# Fitting a nanobody to a Sphingomonas PqqD family protein

A phenylalanine juts from a strand of the target, a PqqD family protein from Sphingomonas, and the starting nanobody gathers small nonpolar side chains around its ring.

Target sequence: MTYLSKMADRLTEAEIDDEIVVMRTDTGEFYSLTGTAAAIWRLIDGTRDRAAVTCALSDEFNGQKASISREVNEFVSELEELGLITHS

Starting nanobody: QVQLVESGGGLVQAGGSLRLSCTASGYISRTYVMAWYRQAPGKERELVAAIVGDVLTNYADSVKGRFTISRDNTKNTVSLQMDSLKPEDTAVYYCNAEEIPPLREPGPSFWGQGTQVTVSS

Predicted structure:
């Protein structure tokens, strides 16, 4: 099991008009997160692995767990590629 | 289409201050990146400062502590307060607005025509 954590020392974020905007402070790149992406992002706090995120979302979005797990895995992979999160 | 109009450039002595202003002619979402870029003769255009909403800011290392970007969403303006100006700050300064799509892909971008800032020694 690996817990998901934000790269907090290298990013800044704010919620603006129901979007979460994330900036990498080392590159100055901006990313906008809405809907399911924003919900996943809020759950990444160093205490949850991918399965825990999926469980929390299943309650919130009333969807099939397999479908939600797929979306979580894809989005987490994107966040890893962008250098916004890490595993612990 | 959004048009961006810069103002406030001019000639100033080293150590002096200028305030640039940029006003948009149409709606710009608070989630757009508004930014100032500059280009000196023979150099590439470079980011000076960027702001999203009125809270997330990014500055080039060369201007940190001297320049302040601010945004007034009610007036559709972004401003750059430039203090402790140096001859190296001489450039044409451009206002830019860019939409952030939900992924890392860049969105539509709009540029002003630029305003000259000249800092004499």
């Amino acid at each position: 099991m690996t817990y998901l954590s934000k790269m907090a020392d290298r990013l800044t974020e704010a919620e603006i008009d129901d979007e979460i905007v994330v900036m990498r402070t080392d590159t100055g790149e901006f990313y906008s997160l809405t809907g399911t992406a924003a919900a996943i992002w809020r759950l990444i706090d160093g205490t949850r692995d991918r399965a825990a995120v999926t469980c929390a979302l299943s309650d919130e979005f009333n969807g099939q767990k397999a479908s939600i797990s797929r979306e979580v895995n894809e989005f987490v992979s994107e966040l890893e590629e962008l250098g916004l999160i890490t595993h612990s | 289409q959004v048009q961006l109009v810069e103002s406030g450039g001019g000639l100033v002595q080293a150590g002096g201050s200028l305030r640039l202003s940029c006003t948009a002619s149409g709606y710009i979402s608070r989630t757009y990146v508004m930014a100032w870029y500059r280009q000196a003769p023979g150099k590439e255009r470079e980011l000076v400062a960027a702001i999203v909403g009125d809270v997330l800011t990014n500055y080039a290392d060369s201007v940190k502590g001297r320049f302040t970007i601010s945004r007034d969403n009610t007036k559709n303006t972004v401003s750059l307060q430039m203090d402790s100006l140096k001859p190296e700050d001489t450039a044409v300064y451009y206002c830019n607005a860019e939409e952030i799509p939900p992924l890392r892909e860049p969105g539509p971008s709009f540029w002003g025509q630029g305003t000259q800032v000249t800092v004499s020694s």

All structures and binding effects here are computed, not measured. Numbering runs sequentially along each chain. Every variant mutates the incumbent, the best nanobody so far.

## V33A and V52S

Q: V33 in CDR1 rests on target F30, and V52 in CDR2 on target I16, V21 and F30. Would V33A with V52S be a gain or a loss for binding?

A: A predicted loss. The variant cannot be placed reliably on the target. Both mutations remove nonpolar surface, probably leaving target F30 less covered.

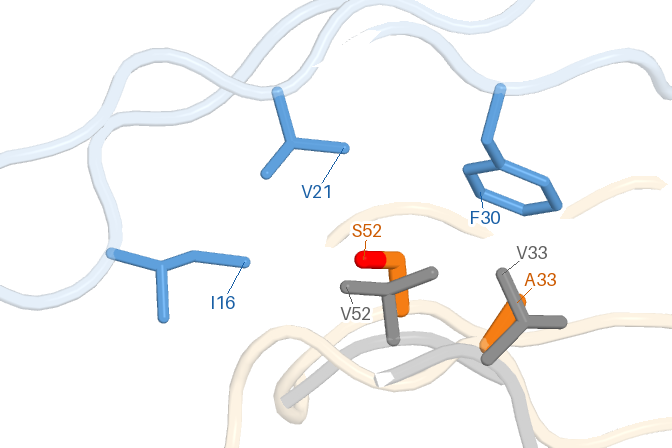
V52S and V33A near target I16, V21 and F30, with old side chains gray, new ones orange and target residues blue. Throughout, dashed lines are the polar contacts of just the one model drawn; the text counts only contacts that most of the models share.

## L56W and P101A

Q: L56 in CDR2 lies across target T12, E13, A14 and V21, while P101 in CDR3 grazes target S32. Does the variant with L56W and P101A show enhanced predicted affinity?

A: No, diminished. No dependable binding arrangement emerges. Tryptophan may be too bulky to lie along this strand, though either mutation could be responsible.

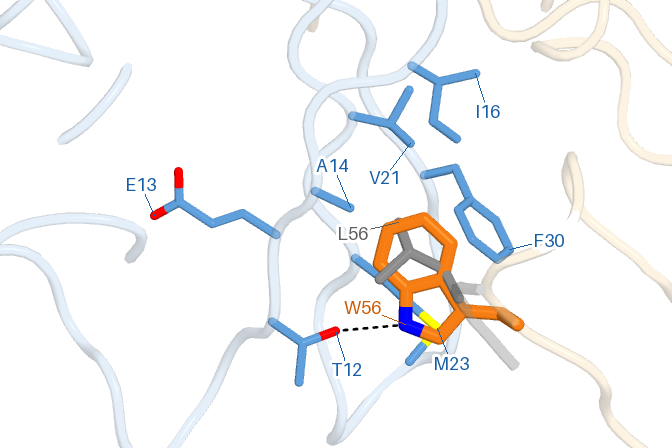
L56W near target T12, E13, A14 and V21.

## L56T and T57V

Q: Next to L56 and its strand contacts, binder T57 just reaches target M23. Would L56T with T57V be expected to raise or lower binding?

A: Lower it, most likely. The new contacts are uncertain, but threonine is shorter and more polar than leucine and may cover the strand poorly.

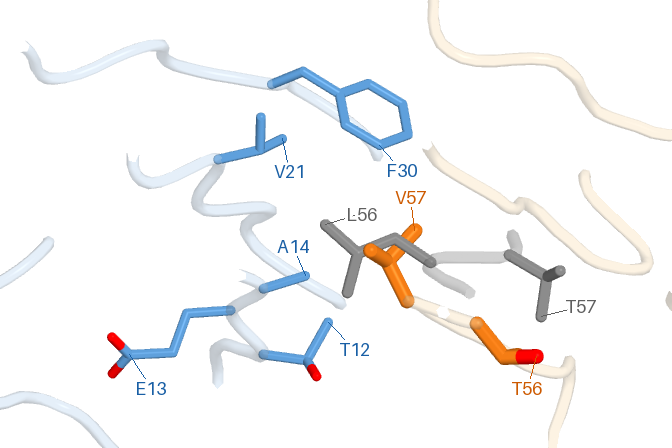
L56T and T57V near target T12, E13, A14, V21 and F30.

## N58F and P101E

Q: N58 in CDR2 leans on target M23, and binder P101 skims target S32. Would N58F with P101E be a gain or a loss for binding?

A: A predicted gain, and both mutations enter the incumbent. F58 keeps target M23 and adds T27 and G28, while E101 still only skims S32. Elsewhere, binder L56 reaches target F30, binder I100 reaches target V21, and binder L103 replaces R104 against target Y31. The aromatic ring plausibly covers a loop that asparagine cannot span, although this pair does not isolate its effect.

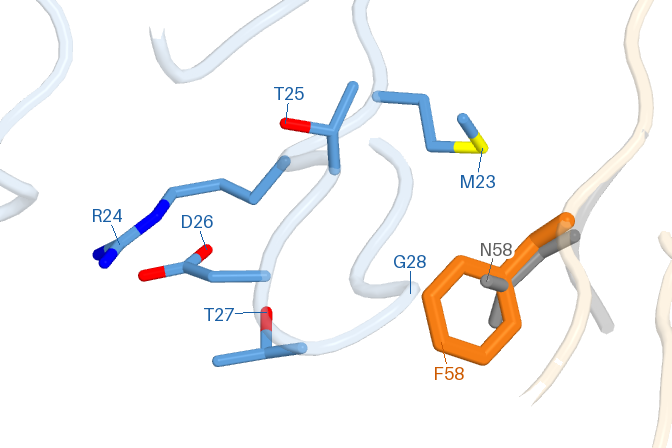
N58F beside the target stretch from M23 to G28.

## L56T and I100V

Q: Binder L56 now touches target T12, E13, V21 and F30, and I100 in CDR3 touches target V21, F30, Y31 and S32. Do L56T and I100V enhance predicted affinity over the incumbent?

A: No, it is greatly diminished, with no trustworthy placement. Shortening both side chains probably loosens the packing around target V21 and F30.

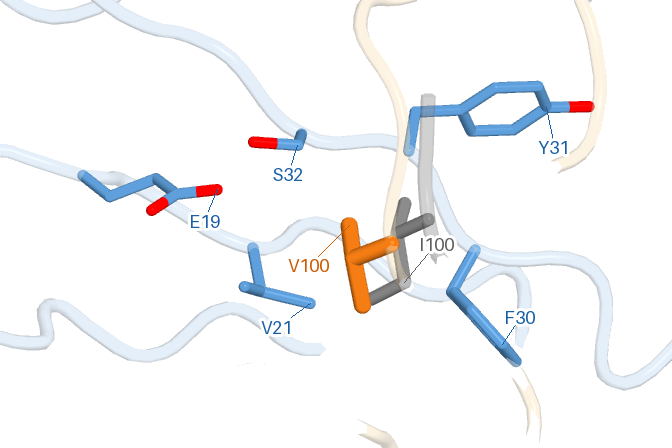
I100V near target V21, F30, Y31 and S32.

## R30F and T57W

Q: R30 in CDR1 lies against target I16 and forms a salt bridge with D17, while binder T57 brushes target M23. Would R30F with T57W be expected to raise or lower binding?

A: Lower it, most likely. The new phenylalanine keeps target I16 but loses D17, and W57 still hardly meets M23. Binder V55 and R104 gain target I16 and E78 respectively, while binder T31 and V52 lose target E19 and V21. Giving up the charge pair is a plausible cause.

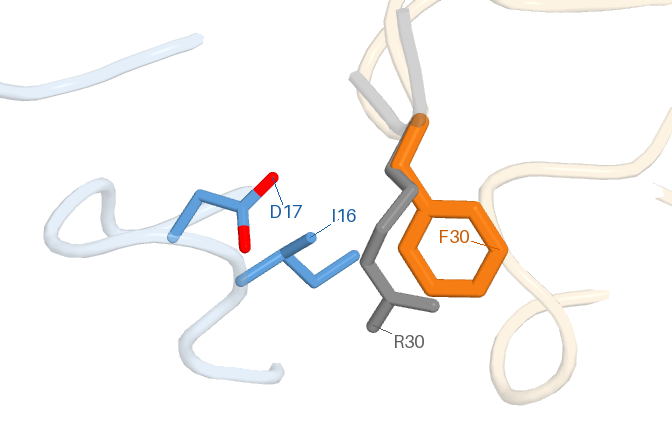
R30F beside target I16 and D17.

## P102L

Q: P102 in CDR3 makes only glancing contact with target S32. Would P102L be a gain or a loss for binding?

A: Neither one, by prediction, so the incumbent stays. Leucine finds no consistent partner in this variant and presumably buries little of its added surface.

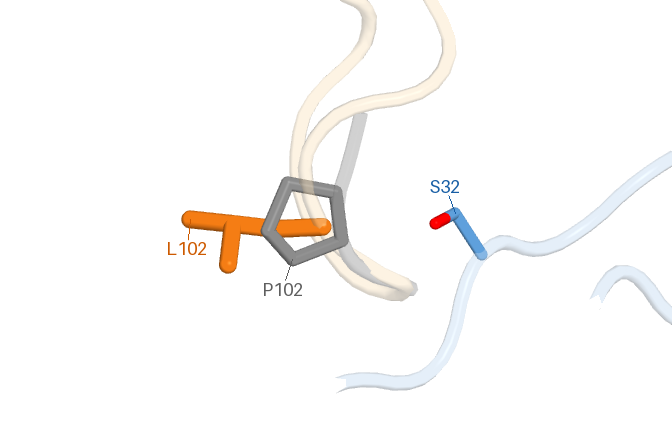
P102L near target S32.

## E101S

Q: Binder E101 sits at the edge of contact with target S32. Does the E101S variant show enhanced predicted affinity?

A: No, comparable, and E101 stays. Serine touches S32 just as lightly, and binder L103 picks up target E78. The glutamate seems dispensable here, which points to N58F as the source of the earlier gain.

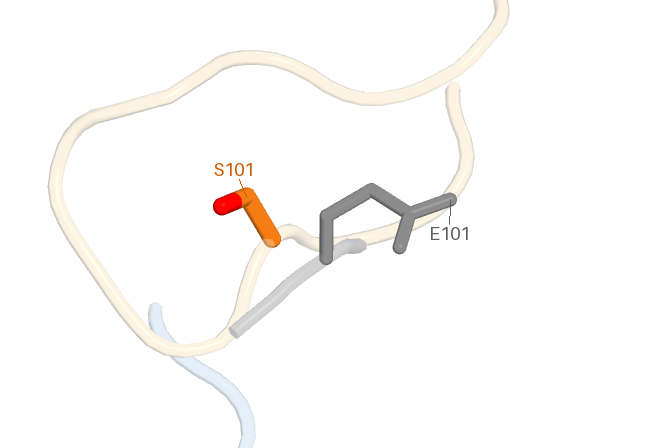
E101S in the binder's CDR3.

## L56V

Q: Binder L56 spans target T12, E13, V21 and F30. Relative to the incumbent, would L56V be expected to raise or lower binding?

A: Lower it, most likely, and the modelled complex becomes uncertain. Valine is nonpolar but a carbon shorter, so leucine's reach and shape appear to matter. That also fits the setbacks in variants carrying threonine or tryptophan here.

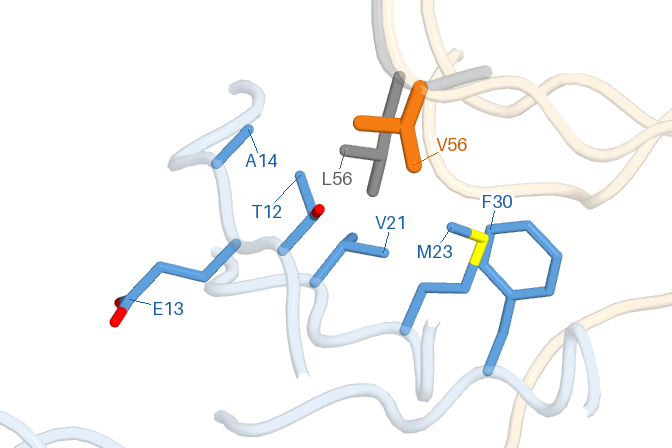
L56V near target T12, E13, V21 and F30.

## V33I and I100Y

Q: Binder V33 meets target F30, as does binder I100, which also touches target V21, Y31 and S32. Would V33I with I100Y be a gain or a loss for binding?

A: A large predicted loss. No credible pose is available to explain it, but enlarging two side chains against the same ring may overcrowd it.

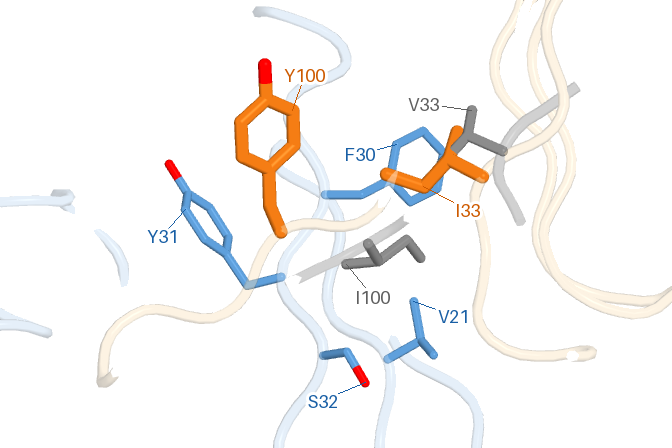
I100Y and V33I near target V21, F30, Y31 and S32.

## F58L and I100T

Q: Binder F58 covers target M23, T27 and G28, and binder I100 covers target V21 and F30 through S32. Do F58L and I100T enhance predicted affinity?

A: No, they diminish it, and the variant's position on the target is unresolved. Each mutation sheds nonpolar surface, so either could account for the drop.

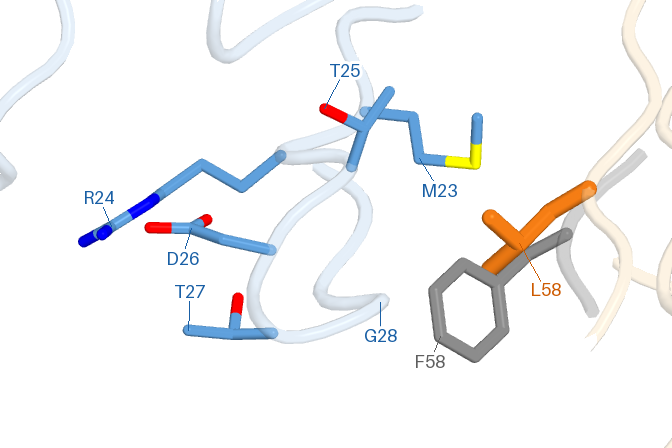
F58L beside the target stretch from M23 to G28.

## E99R and P102L

Q: E99 in CDR3 has no lasting target contact, and binder P102 merely grazes target S32. Would E99R with P102L be expected to raise or lower binding?

A: Raise it, most likely, and by a lot. Both mutations join the incumbent. R99 forms a salt bridge with target E19 and touches S32. L102 nestles among target Y31, L33, F75, E78 and L82. The backbones of binder I100 and L102 hydrogen-bond to that of target S32, although I100 gives up its packing against V21, F30 and S32. Binder T31 gains a hydrogen bond to target E19, and binder V55 meets target I16.

P102L alone changes little, so the gain appears to need R99. Replacing a negative charge with a positive one near target E19 may let CDR3 settle along the strand and bring leucine to the helix. E99R is not tested alone.

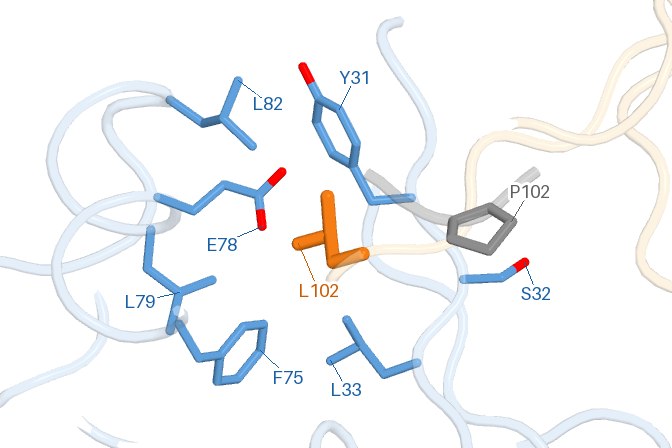
P102L among target Y31, S32, L33, F75, E78 and L82.

## V52W and F58Y

Q: Binder V52 contacts target I16, V21 and F30, and binder F58 now contacts target T27, G28 and F30. Would V52W with F58Y be a gain or a loss for binding?

A: A large predicted loss. W52 adds target A14 and E15, and Y58 adds target M23. However, binder R30 loses packing against target D17, and binder T31 loses target I16 and its hydrogen bond to E19. The extra bulk may push CDR1 away, costing more than the new contacts return.

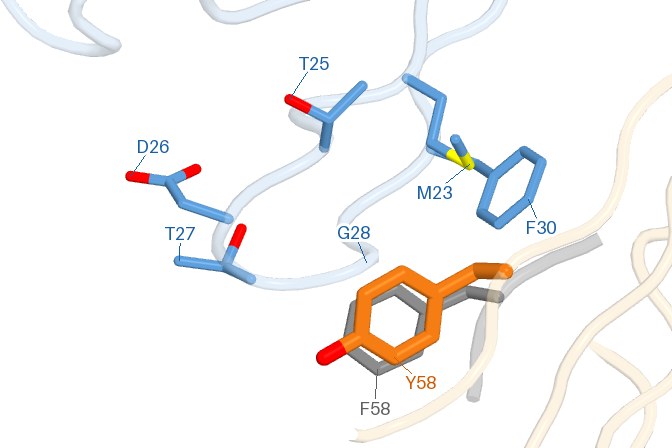
F58Y near target M23, T27, G28 and F30.

## V33L and L102S

Q: Binder V33 touches target F30, while binder L102 sits between target Y31 and L33 and the helix bearing F75. Do V33L and L102S enhance predicted affinity?

A: No, it is sharply diminished. The new leucine keeps target F30, but S102 retains only a faint touch on target S32. Both backbone hydrogen bonds to S32 vanish as binder I100 returns toward its earlier packing. Serine probably cannot anchor the loop in this nonpolar patch, though V33L may contribute.

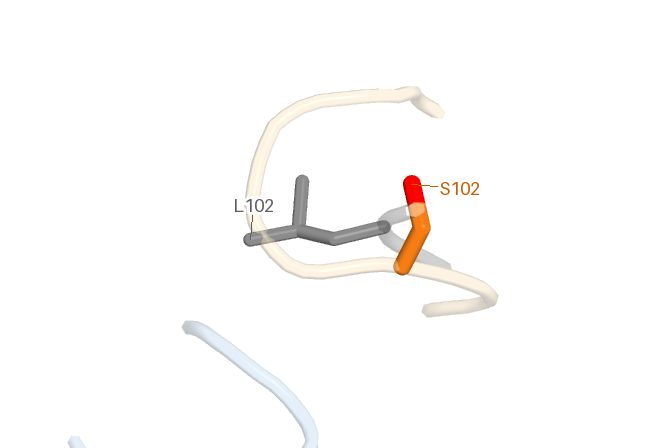
L102S, with the old binder laid onto the new pose.

## I100L

Q: Binder I100 lies against target Y31 and shares a backbone hydrogen bond with S32. Would I100L be expected to raise or lower binding?

A: Lower it, most likely. Leucine keeps both interactions, so the contacts do not explain the result. Isoleucine branches closer to the backbone, which may better support a strand-like shape.

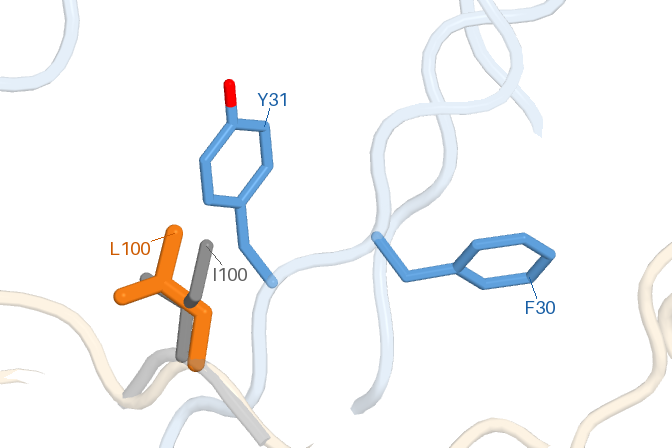
I100L beside target F30 and Y31.

## T31M

Q: T31 in CDR1 touches target I16 and E19 and hydrogen-bonds to the latter. Would T31M be a gain or a loss for binding?

A: A large predicted loss. Methionine adds target V21 but has no hydroxyl to offer E19. Binder V52 loses target V21, and binder I100 trades its backbone bond to target S32 for its earlier packing. The longer side chain seems to unsettle the neighboring loops as well.

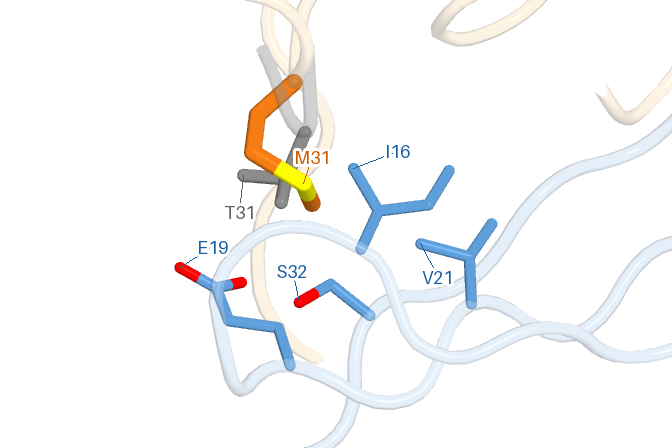
T31M near target I16, E19, V21 and S32.

## R104S

Q: R104 in CDR3 scarcely reaches target T34. Does the R104S variant show enhanced predicted affinity over the incumbent?

A: Yes, enhanced, and the mutation is kept. Serine makes no persistent target contact, so direct interactions do not explain the gain. A smaller, uncharged residue may let the loop settle more easily.

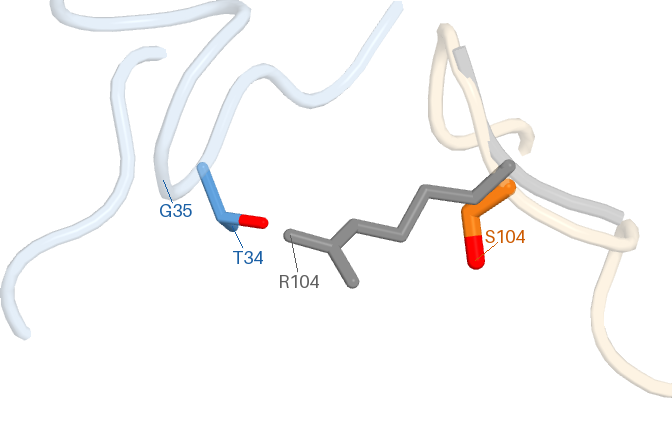
R104S near target T34 and G35.

## The design with N58F, E99R, P101E, P102L and R104S

The best design overall is: QVQLVESGGGLVQAGGSLRLSCTASGYISRTYVMAWYRQAPGKERELVAAIVGDVLTFYADSVKGRFTISRDNTKNTVSLQMDSLKPEDTAVYYCNAERIELLSEPGPSFWGQGTQVTVSS

Its predicted binding is far better than that of the starting nanobody, with moderate confidence in the modelled interface.

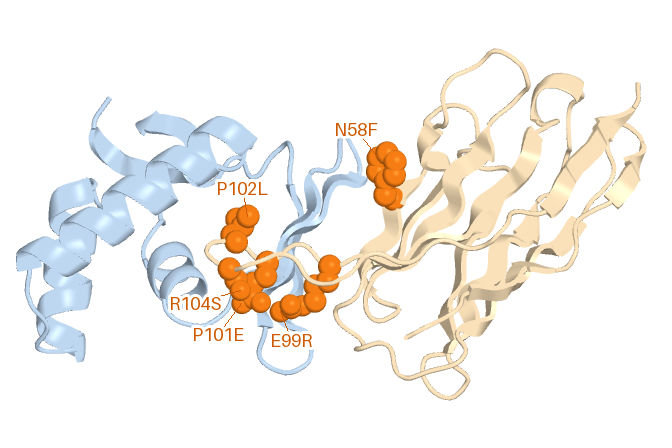
The whole final complex, with the target pale blue, the binder pale orange and side chains that differ from the start as orange spheres.

## What this target wants

Around target F30 and V21, the predictions favor compact nonpolar residues at binder positions 33, 50 and 52, with leucine at 56. Phenylalanine at 58 suits the target's T25 to G28 stretch. The acidic target residues call for charged or polar partners: binder R30 for D17, and binder T31 and R99 for E19.

In CDR3, the predictions favor isoleucine at 100 and leucine at 102, their backbones paired with target S32 and the leucine tucked against target Y31, L33, F75 and L82. Serine is preferred to arginine at 104. Binder E101 ends up hydrogen-bonded to target T34, though serine does about as well there in an earlier incumbent.

The changes to avoid, by these predictions, are shrinking or enlarging the side chains around target F30, removing the partners of target D17 and E19, and adding bulk that gains contacts at the expense of hydrogen bonds.